# Reshaping a minibinder for ribonuclease P protein component 4

Our target was ribonuclease P protein component 4 from Candidatus Woesearchaeota, a subunit of the enzyme that trims precursor tRNAs. Its binding site was mostly helical, with hydrophobic side chains set among arginines and a lysine.

The target sequence: MAKRFARRKERTQDIASERIVTLLSVAEAEKDMQLRDRYVSLALQVKQKYKVRVPTALRERYCKQCRTYLVPGVNCRVRLKQGKRTIACLTCRRFRRVPYSKRPAKVLKARRVR

Our starting binder, 89 residues long: GPVGLDDASPDDRADIRVQWYLLTQEEMREFEAERRRVAASGSPAQRAYFARKERFAELYERVERREASADEVREAARLAGRLLFEPVP

Modelled complex:
Amino acid sequence: MAKRFARRKERTQDIASERIVTLLSVAEAEKDMQLRDRYVSLALQVKQKYKVRVPTALRERYCKQCRTYLVPGVNCRVRLKQGKRTIACLTCRRFRRVPYSKRPAKVLKARRVR
Amino acid sequence: GPVGLDDASPDDRADIRVQWYLLTQEEMREFEAERRRVAASGSPAQRAYFARKERFAELYERVERREASADEVREAARLAGRLLFEPVP
């Protein structure tokens, strides 16, 4: 009994995590700023509802405070100094530091058309 | 009269596009297997969930072909939001 409930919860959280990764990957490919920010907002809502964590590599792609997708040179600034990378949101001036070698998650495609 | 996806609000357009993308990541044989399993032994919640996926797919086809009404586009957006956030039963 307890194992079945634990498995169902894990499956639900796994699905939620897949949806978050998909939303952020669609946002990365999206050129329309309103749609791009909408995808980030949806991803954060899914994260909050199911209390799952966004993979660390993906967390640098958006501003948690502004709920916007971060585009270097447009709405954020990336600096490299002494083996550290900092990403600053130019809107709210919030920043975070990340190690150099983190590889961003790759996602997705919109090739399927039915 | 009939409308297309580009006539929808930006939020509705985003929600519908994402839900279609999520649905198409399911392989057709997985979708058909789910239909058979749910029909044979699905709980009421499982049947309702699968019916929402089927209705969304039907509406998307109409929207893509510009055969949907504005009300049907809004229904597709509503289903997209529900399917995105509800737990899979």

Every structure and binding verdict here was computed from a model, not measured.

At the start, the binder's helix 1 lay against target T22, L23, R38 and Y39. The end of its helix 4 and the tail beyond met target I15, R19 and the helical face from L42 to Y50. Each step altered the running best, initially this design, and changes were carried forward only when the prediction improved.

## Step 1: F85K

The F85K variant was predicted to bind far worse. Binder F85, at the end of helix 4, had rested against target L42, Q45, V46 and K49. With lysine, no reliable pose emerged. A positive charge was probably unwelcome on a partly hydrophobic patch beside target K49.

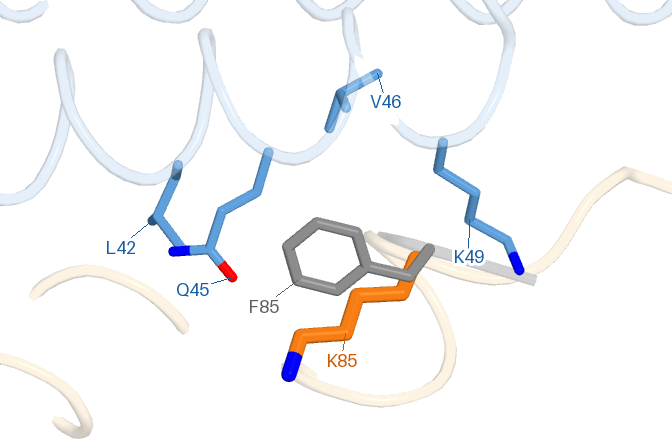
F85K laid onto the earlier pose, with the old side chain gray, the new one orange, and target L42, Q45, V46 and K49 blue. In every panel, a dashed line is a polar contact in that particular model; some don't hold up in repeat predictions, and the text doesn't count them.

## Step 2: R17I and T24E

We classed R17I with T24E as reducing predicted affinity. These helix 1 positions had only grazed the target, R17 at target Y39 and T24 at target R114, and the variant could not be placed with confidence. Such faint contacts did not explain the loss or single out either change.

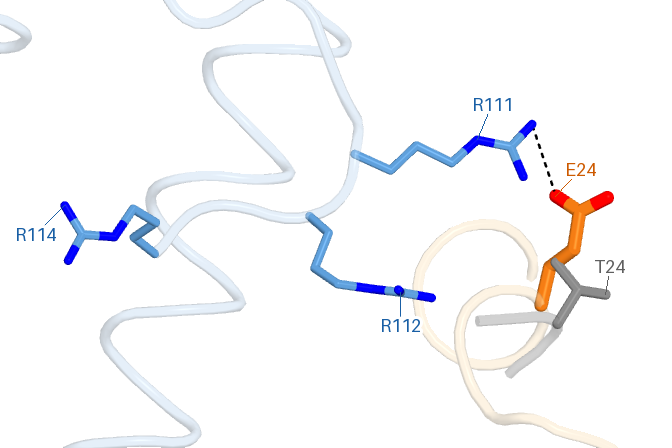
T24E with target R111, R112 and R114.

## Step 3: P87I

With P87I present, modelled binding appeared greatly enhanced. The proline in the binder's tail had merely brushed target T12 and Y50. Isoleucine settled against target T12, I15, A16 and Y50, with a backbone hydrogen bond to Y50. Binder P89 also gained packing on target R8 and R11, although binder L84 lost its packing.

A branched hydrophobic side chain, on a backbone freed from proline's ring, probably let the tail fit this surface. P87I entered the running best.

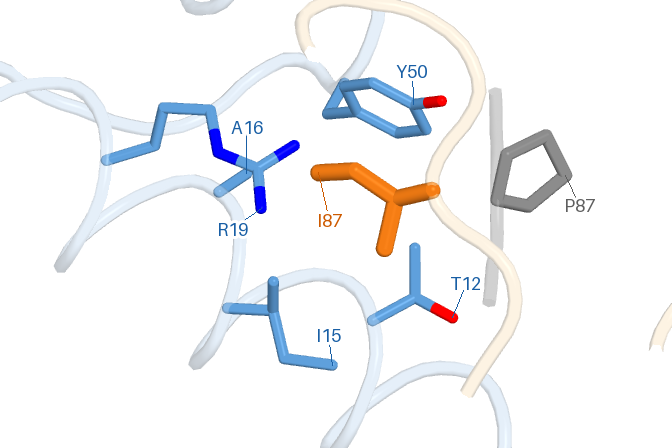
P87I with target T12, I15, A16, R19 and Y50.

## Step 4: F85L

For F85L, predicted binding was about the same. Leucine kept the backbone hydrogen bonds to target K49 and Y50 and still touched Q45, but no longer packed against L42 or V46. Apparently an aromatic ring was dispensable if the side chain stayed hydrophobic. Without a gain, we did not carry the change forward.

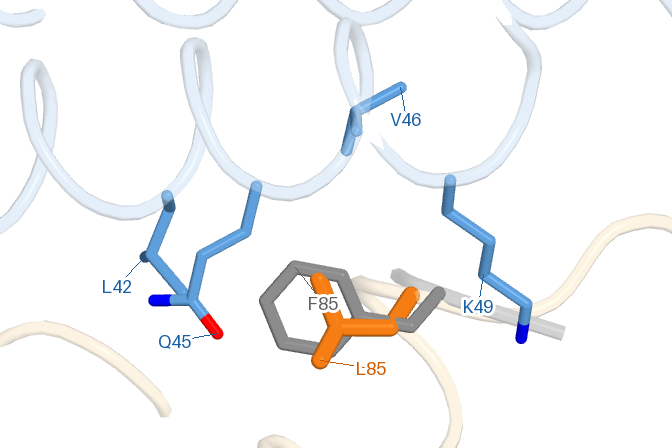
F85L with target L42, Q45, V46 and K49.

## Step 5: L83I and I87K

The pair L83I and I87K came out as strongly affinity-reducing in the prediction. Binder L83 had made a backbone hydrogen bond to target R19, and binder I87 had covered the patch around target I15. The variant had no dependable pose. Lysine plausibly suited that nonpolar patch poorly, though a beta-branched residue in helix 4 may also have hurt.

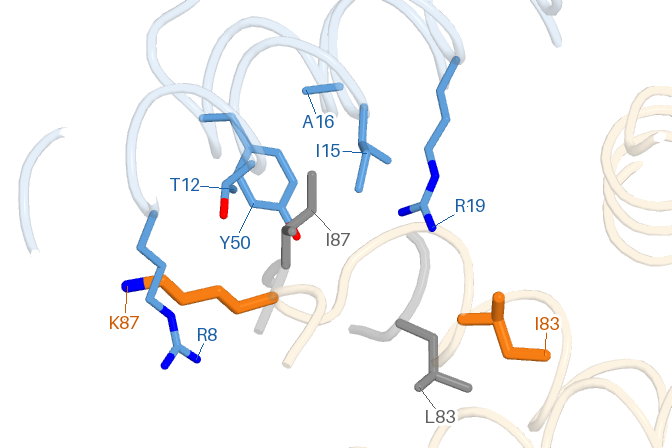
I87K and L83I with target R8, T12, I15, A16, R19 and Y50.

## Step 6: P10D and L84Y

In the presence of P10D and L84Y, computed binding appeared sharply diminished. Binder P10 had touched target Q34, while binder L84 had a backbone hydrogen bond to target R19. Tyrosine may have crowded the interface, or losing proline may have altered the start of helix 1. With no trustworthy pose, neither idea could be checked.

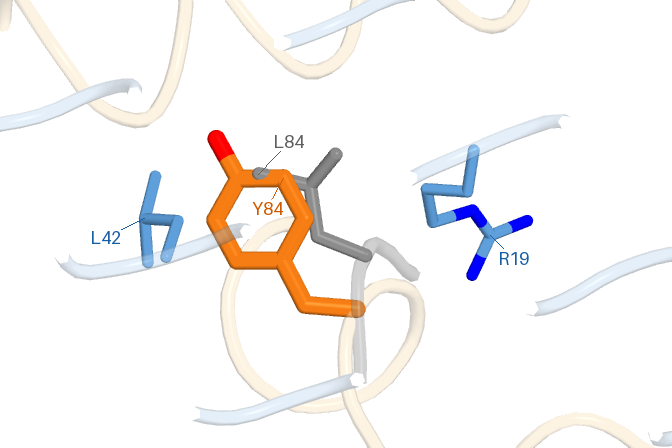
L84Y with target R19 and L42.

## Step 7: F85Y

The F85Y variant was expected to bind worse. Tyrosine still packed against target L42 and Q45, but lost V46 and traded the backbone bond to K49 for packing. Over in helix 1, binder R17 lost a salt bridge it had by then formed with target E30. The added hydroxyl perhaps fitted poorly and shifted the binder.

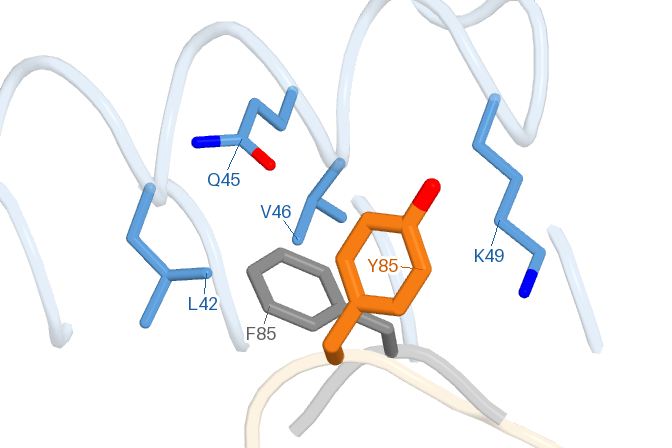
F85Y with target L42, Q45, V46 and K49.

## Step 8: R17H

R17H fell into the class predicted to reduce affinity. Arginine had reached from helix 1 to pair with target E30, whereas histidine only skimmed target V26 and Y39. Shorter and mostly uncharged, it was presumably a poor substitute for that salt bridge.

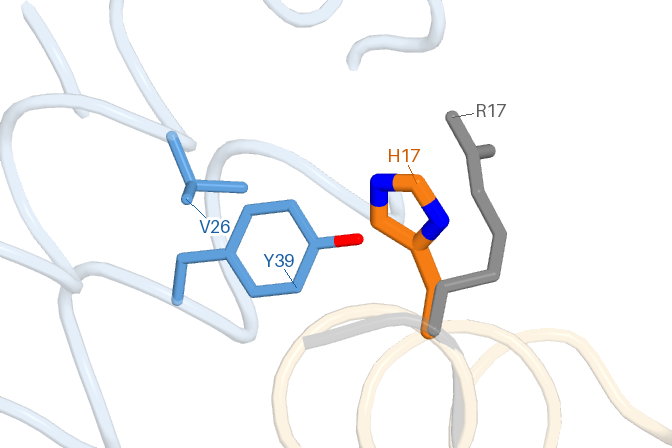
R17H with target V26 and Y39, the old binder laid onto the new pose.

## Step 9: R17F and L83Q

With R17F and L83Q, predicted binding appeared much diminished. Phenylalanine found packing on target V26 but gave up the salt bridge to target E30. Glutamine preserved the backbone bond to target R19. The lost charge pair echoed the previous step, but L83Q could have shared the blame.

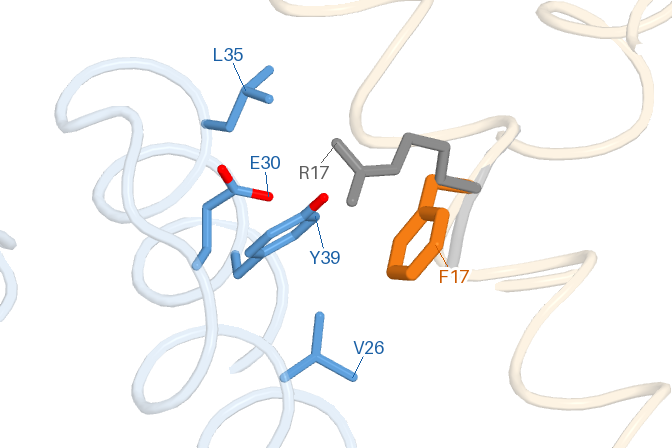
R17F with target V26, E30, L35 and Y39.

## Step 10: R13G

For R13G, the modelled binding was far worse. Binder R13 had made only glancing contact with target D32 and L35, yet the variant had no convincing pose. Those contacts hardly explained so large a loss. Glycine's flexibility may have destabilized helix 1.

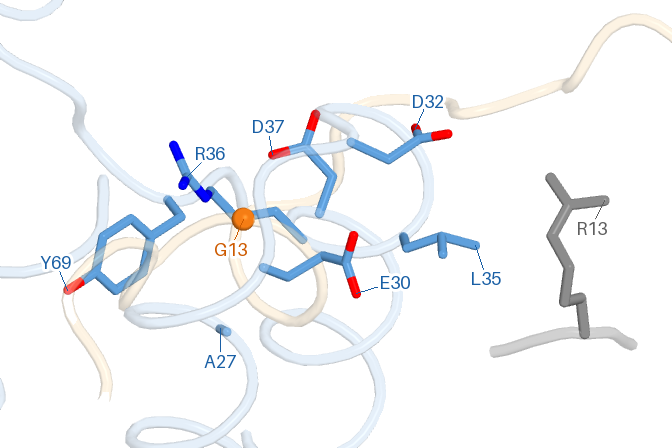
R13G laid onto the earlier pose, with target residues including E30, D32, L35 and D37.

## Step 11: L84M and F85H

We classed L84M with F85H as greatly reducing predicted affinity. The original residues had joined the end of helix 4 to target R19, K49 and Y50 through backbone bonds, with F85 adding hydrophobic packing. The variant's placement was uncertain. Polar histidine may have failed much as lysine had, though methionine's part was not isolated.

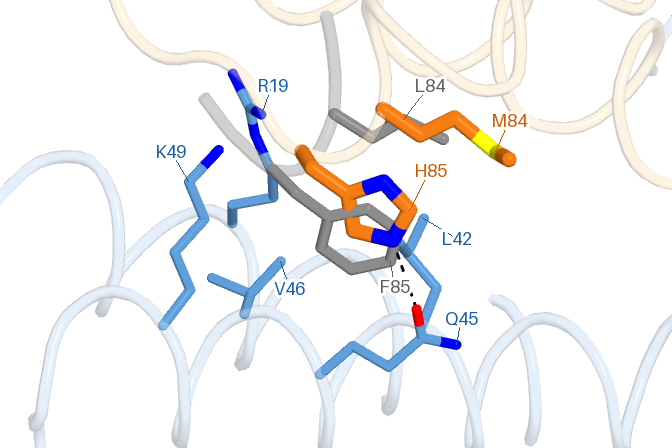
F85H and L84M with target R19, L42, Q45, V46 and K49.

## Step 12: L22A

In the presence of L22A, computed binding appeared greatly weakened. Leucine in helix 1 had lain against target R19 and T22, but alanine reached only R19. Binder A14 also lost its packing on target R38 and its backbone bond to target Y39. Leucine's bulk probably helped seat the whole helix.

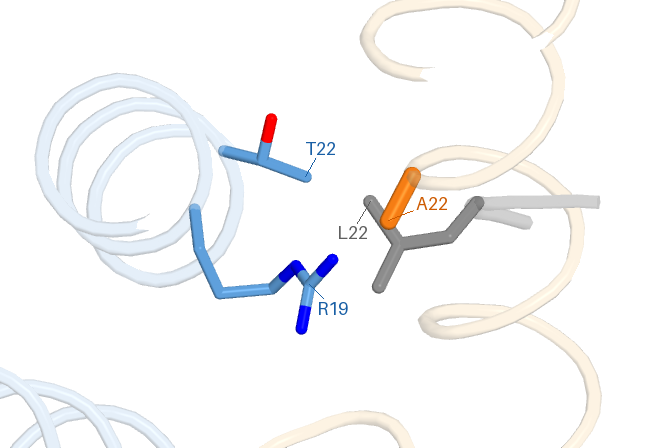
L22A with target R19 and T22.

## Step 13: G81Y

The G81Y variant was predicted to bind better. Glycine in helix 4 had made no lasting contact. Tyrosine packed against target L42 and hydrogen-bonded to target Q45, a nonpolar and polar pairing well suited to a ring bearing a hydroxyl. Replacing glycine may also have steadied the helix. G81Y joined P87I in the running best.

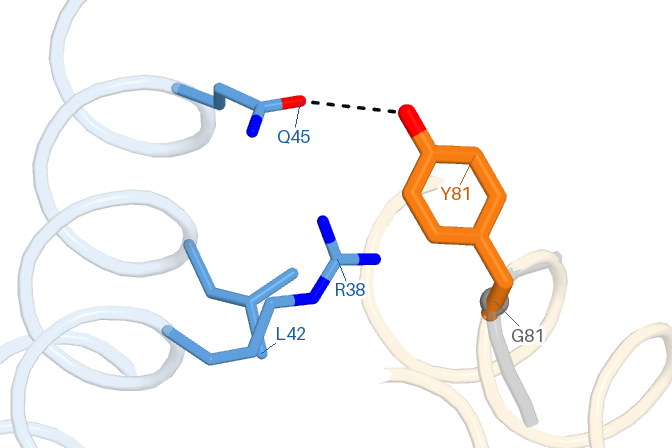
G81Y with target R38, L42 and Q45.

## Step 14: T24H and F85P

T24H with F85P was strongly affinity-reducing in the model. Histidine in helix 1 picked up target V113. Proline kept only target L42, losing the packing on Q45 and V46 and the backbone bonds to K49 and Y50. The bridge from binder R17 to target E30 also disappeared. Proline plausibly distorted the end of helix 4, though this step alone could not separate the changes.

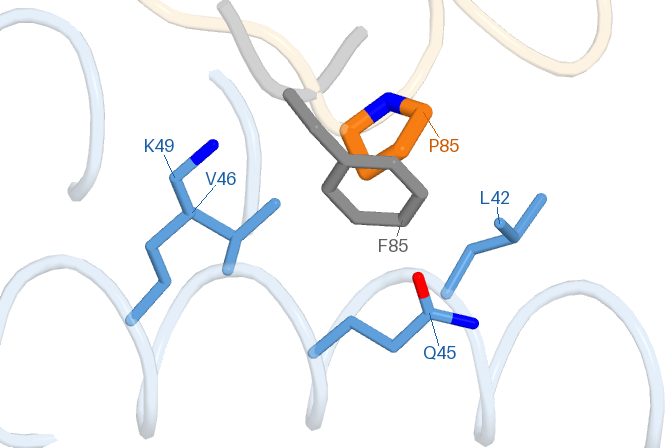
F85P with target L42, Q45, V46 and K49.

## Step 15: P10M

With P10M, predicted binding appeared essentially unaffected. Methionine, early in helix 1, kept the contact with target Q34 and added target L35, while binder A14 lost its own contact with L35. That exchange may have cancelled out, and the running best kept its proline.

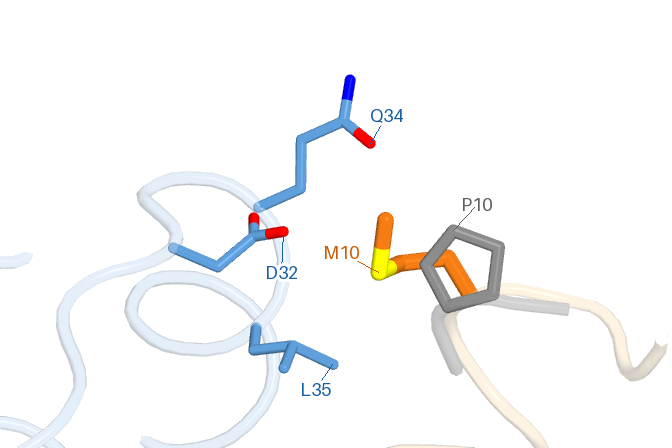
P10M with target D32, Q34 and L35.

## Step 16: T24H and F85L

The variant carrying T24H and F85L was predicted to bind better. Threonine had grazed target R111, and histidine made no consistent contact. Leucine packed on target Q45 and V46 and preserved the backbone bonds to K49 and Y50, while binder V18 gained target V26.

Leucine gave up target L42, but binder Y81 now covered that residue, which might explain the difference from step 4. An indirect effect of histidine was also possible. This variant differed from that of step 14 only at position 85, so leucine was clearly favored over proline. T24H and F85L both entered the running best.

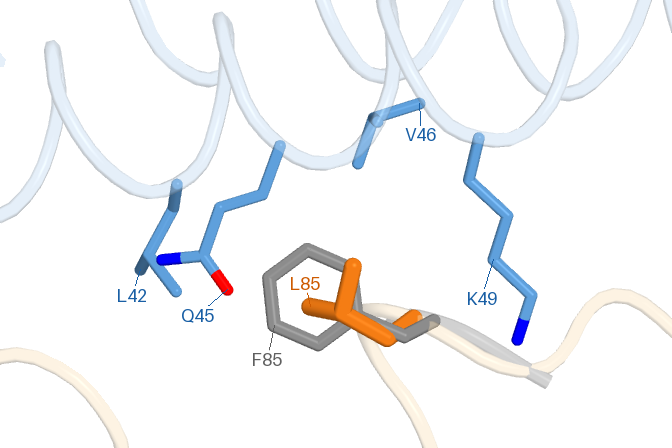
F85L with target L42, Q45, V46 and K49.

## Step 17: Y21H

We classed Y21H as roughly neutral for predicted affinity. Tyrosine in helix 1 had spanned target T22 and V26, and the smaller ring retained only V26. New contacts elsewhere, including a salt bridge from binder R13 to target D32, may have compensated. The running best kept Y21.

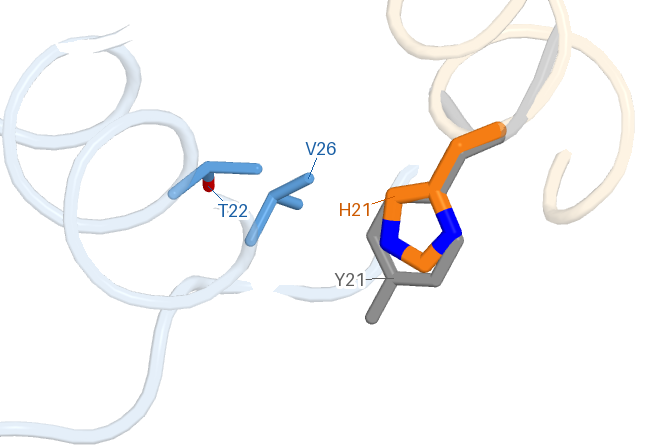
Y21H with target T22 and V26.

## Step 18: D15Y

In the presence of D15Y, modelled binding appeared diminished. Aspartate in helix 1 had formed a salt bridge with target R38, whereas tyrosine leaned on target L42. Binder A14 and V18 lost contacts too. The new packing apparently could not repay those losses, even with binder R13 now pairing with target D32.

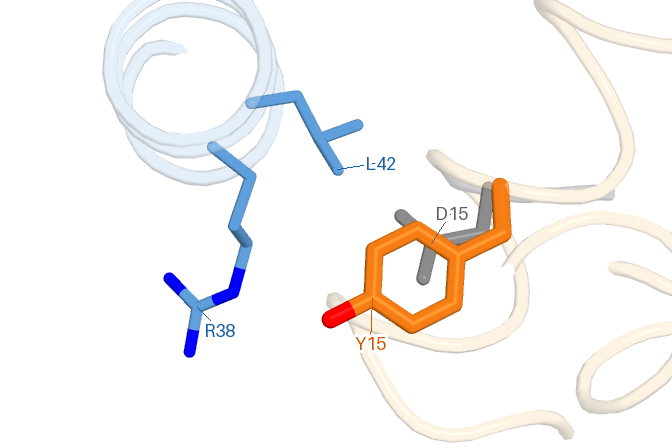
D15Y with target R38 and L42.

## Step 19: D11P and E86H

For D11P with E86H, predicted binding was little different. Proline, near the start of helix 1, still packed against target R38 but lost aspartate's salt bridge to it. In the tail, histidine just brushed target K49 and Y50, as glutamate had. A new bridge from binder R13 to target D32 may have offset the loss. Neither change was kept.

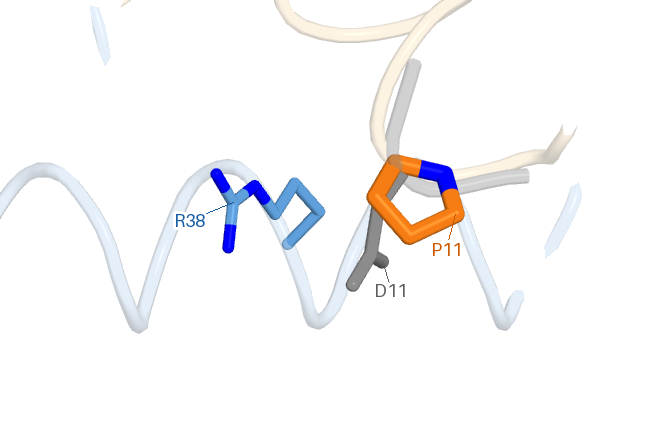
D11P with target R38.

## The design with T24H, G81Y, F85L and P87I

The overall best came from step 16. It was predicted to bind far better than the starting design, and its interface was modelled with confidence.

Its sequence: GPVGLDDASPDDRADIRVQWYLLHQEEMREFEAERRRVAASGSPAQRAYFARKERFAELYERVERREASADEVREAARLAYRLLLEIVP

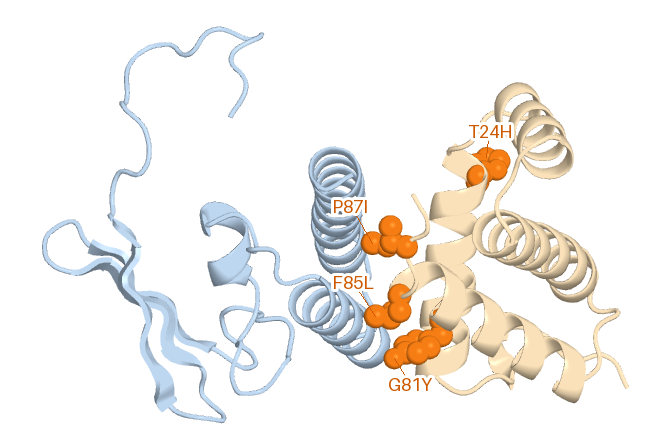
The final complex, with the target pale blue, the binder pale orange, and the side chains from T24H, G81Y, F85L and P87I as orange spheres.

## What this target wanted from a binder

Along the binder's helix 1, the predictions favored nonpolar packing flanked by charge pairs. Binder A14, V18, Y21 and L22 covered target T22, L23, V26, L35 and Y39, and position 22 needed more bulk than alanine offered. An acid at binder position 15 suited target R38, and a long basic side chain at 17 suited target E30. Binder positions 10, 11 and 21 allowed some variation.

In helix 4 and the tail, the predictions favored tyrosine at 81 against target L42 and Q45, and leucine or phenylalanine at 85, along with backbone bonds to target R19, K49 and Y50. The largest predicted gain came from hydrophobic isoleucine at 87, facing target T12, I15, A16 and Y50.

The predictions argued against charge, added polarity or proline at binder position 85, glycine at 13, and trading away the salt bridges at 15 and 17. Lysine at 87 also looked worth avoiding, although it was only tried alongside another change.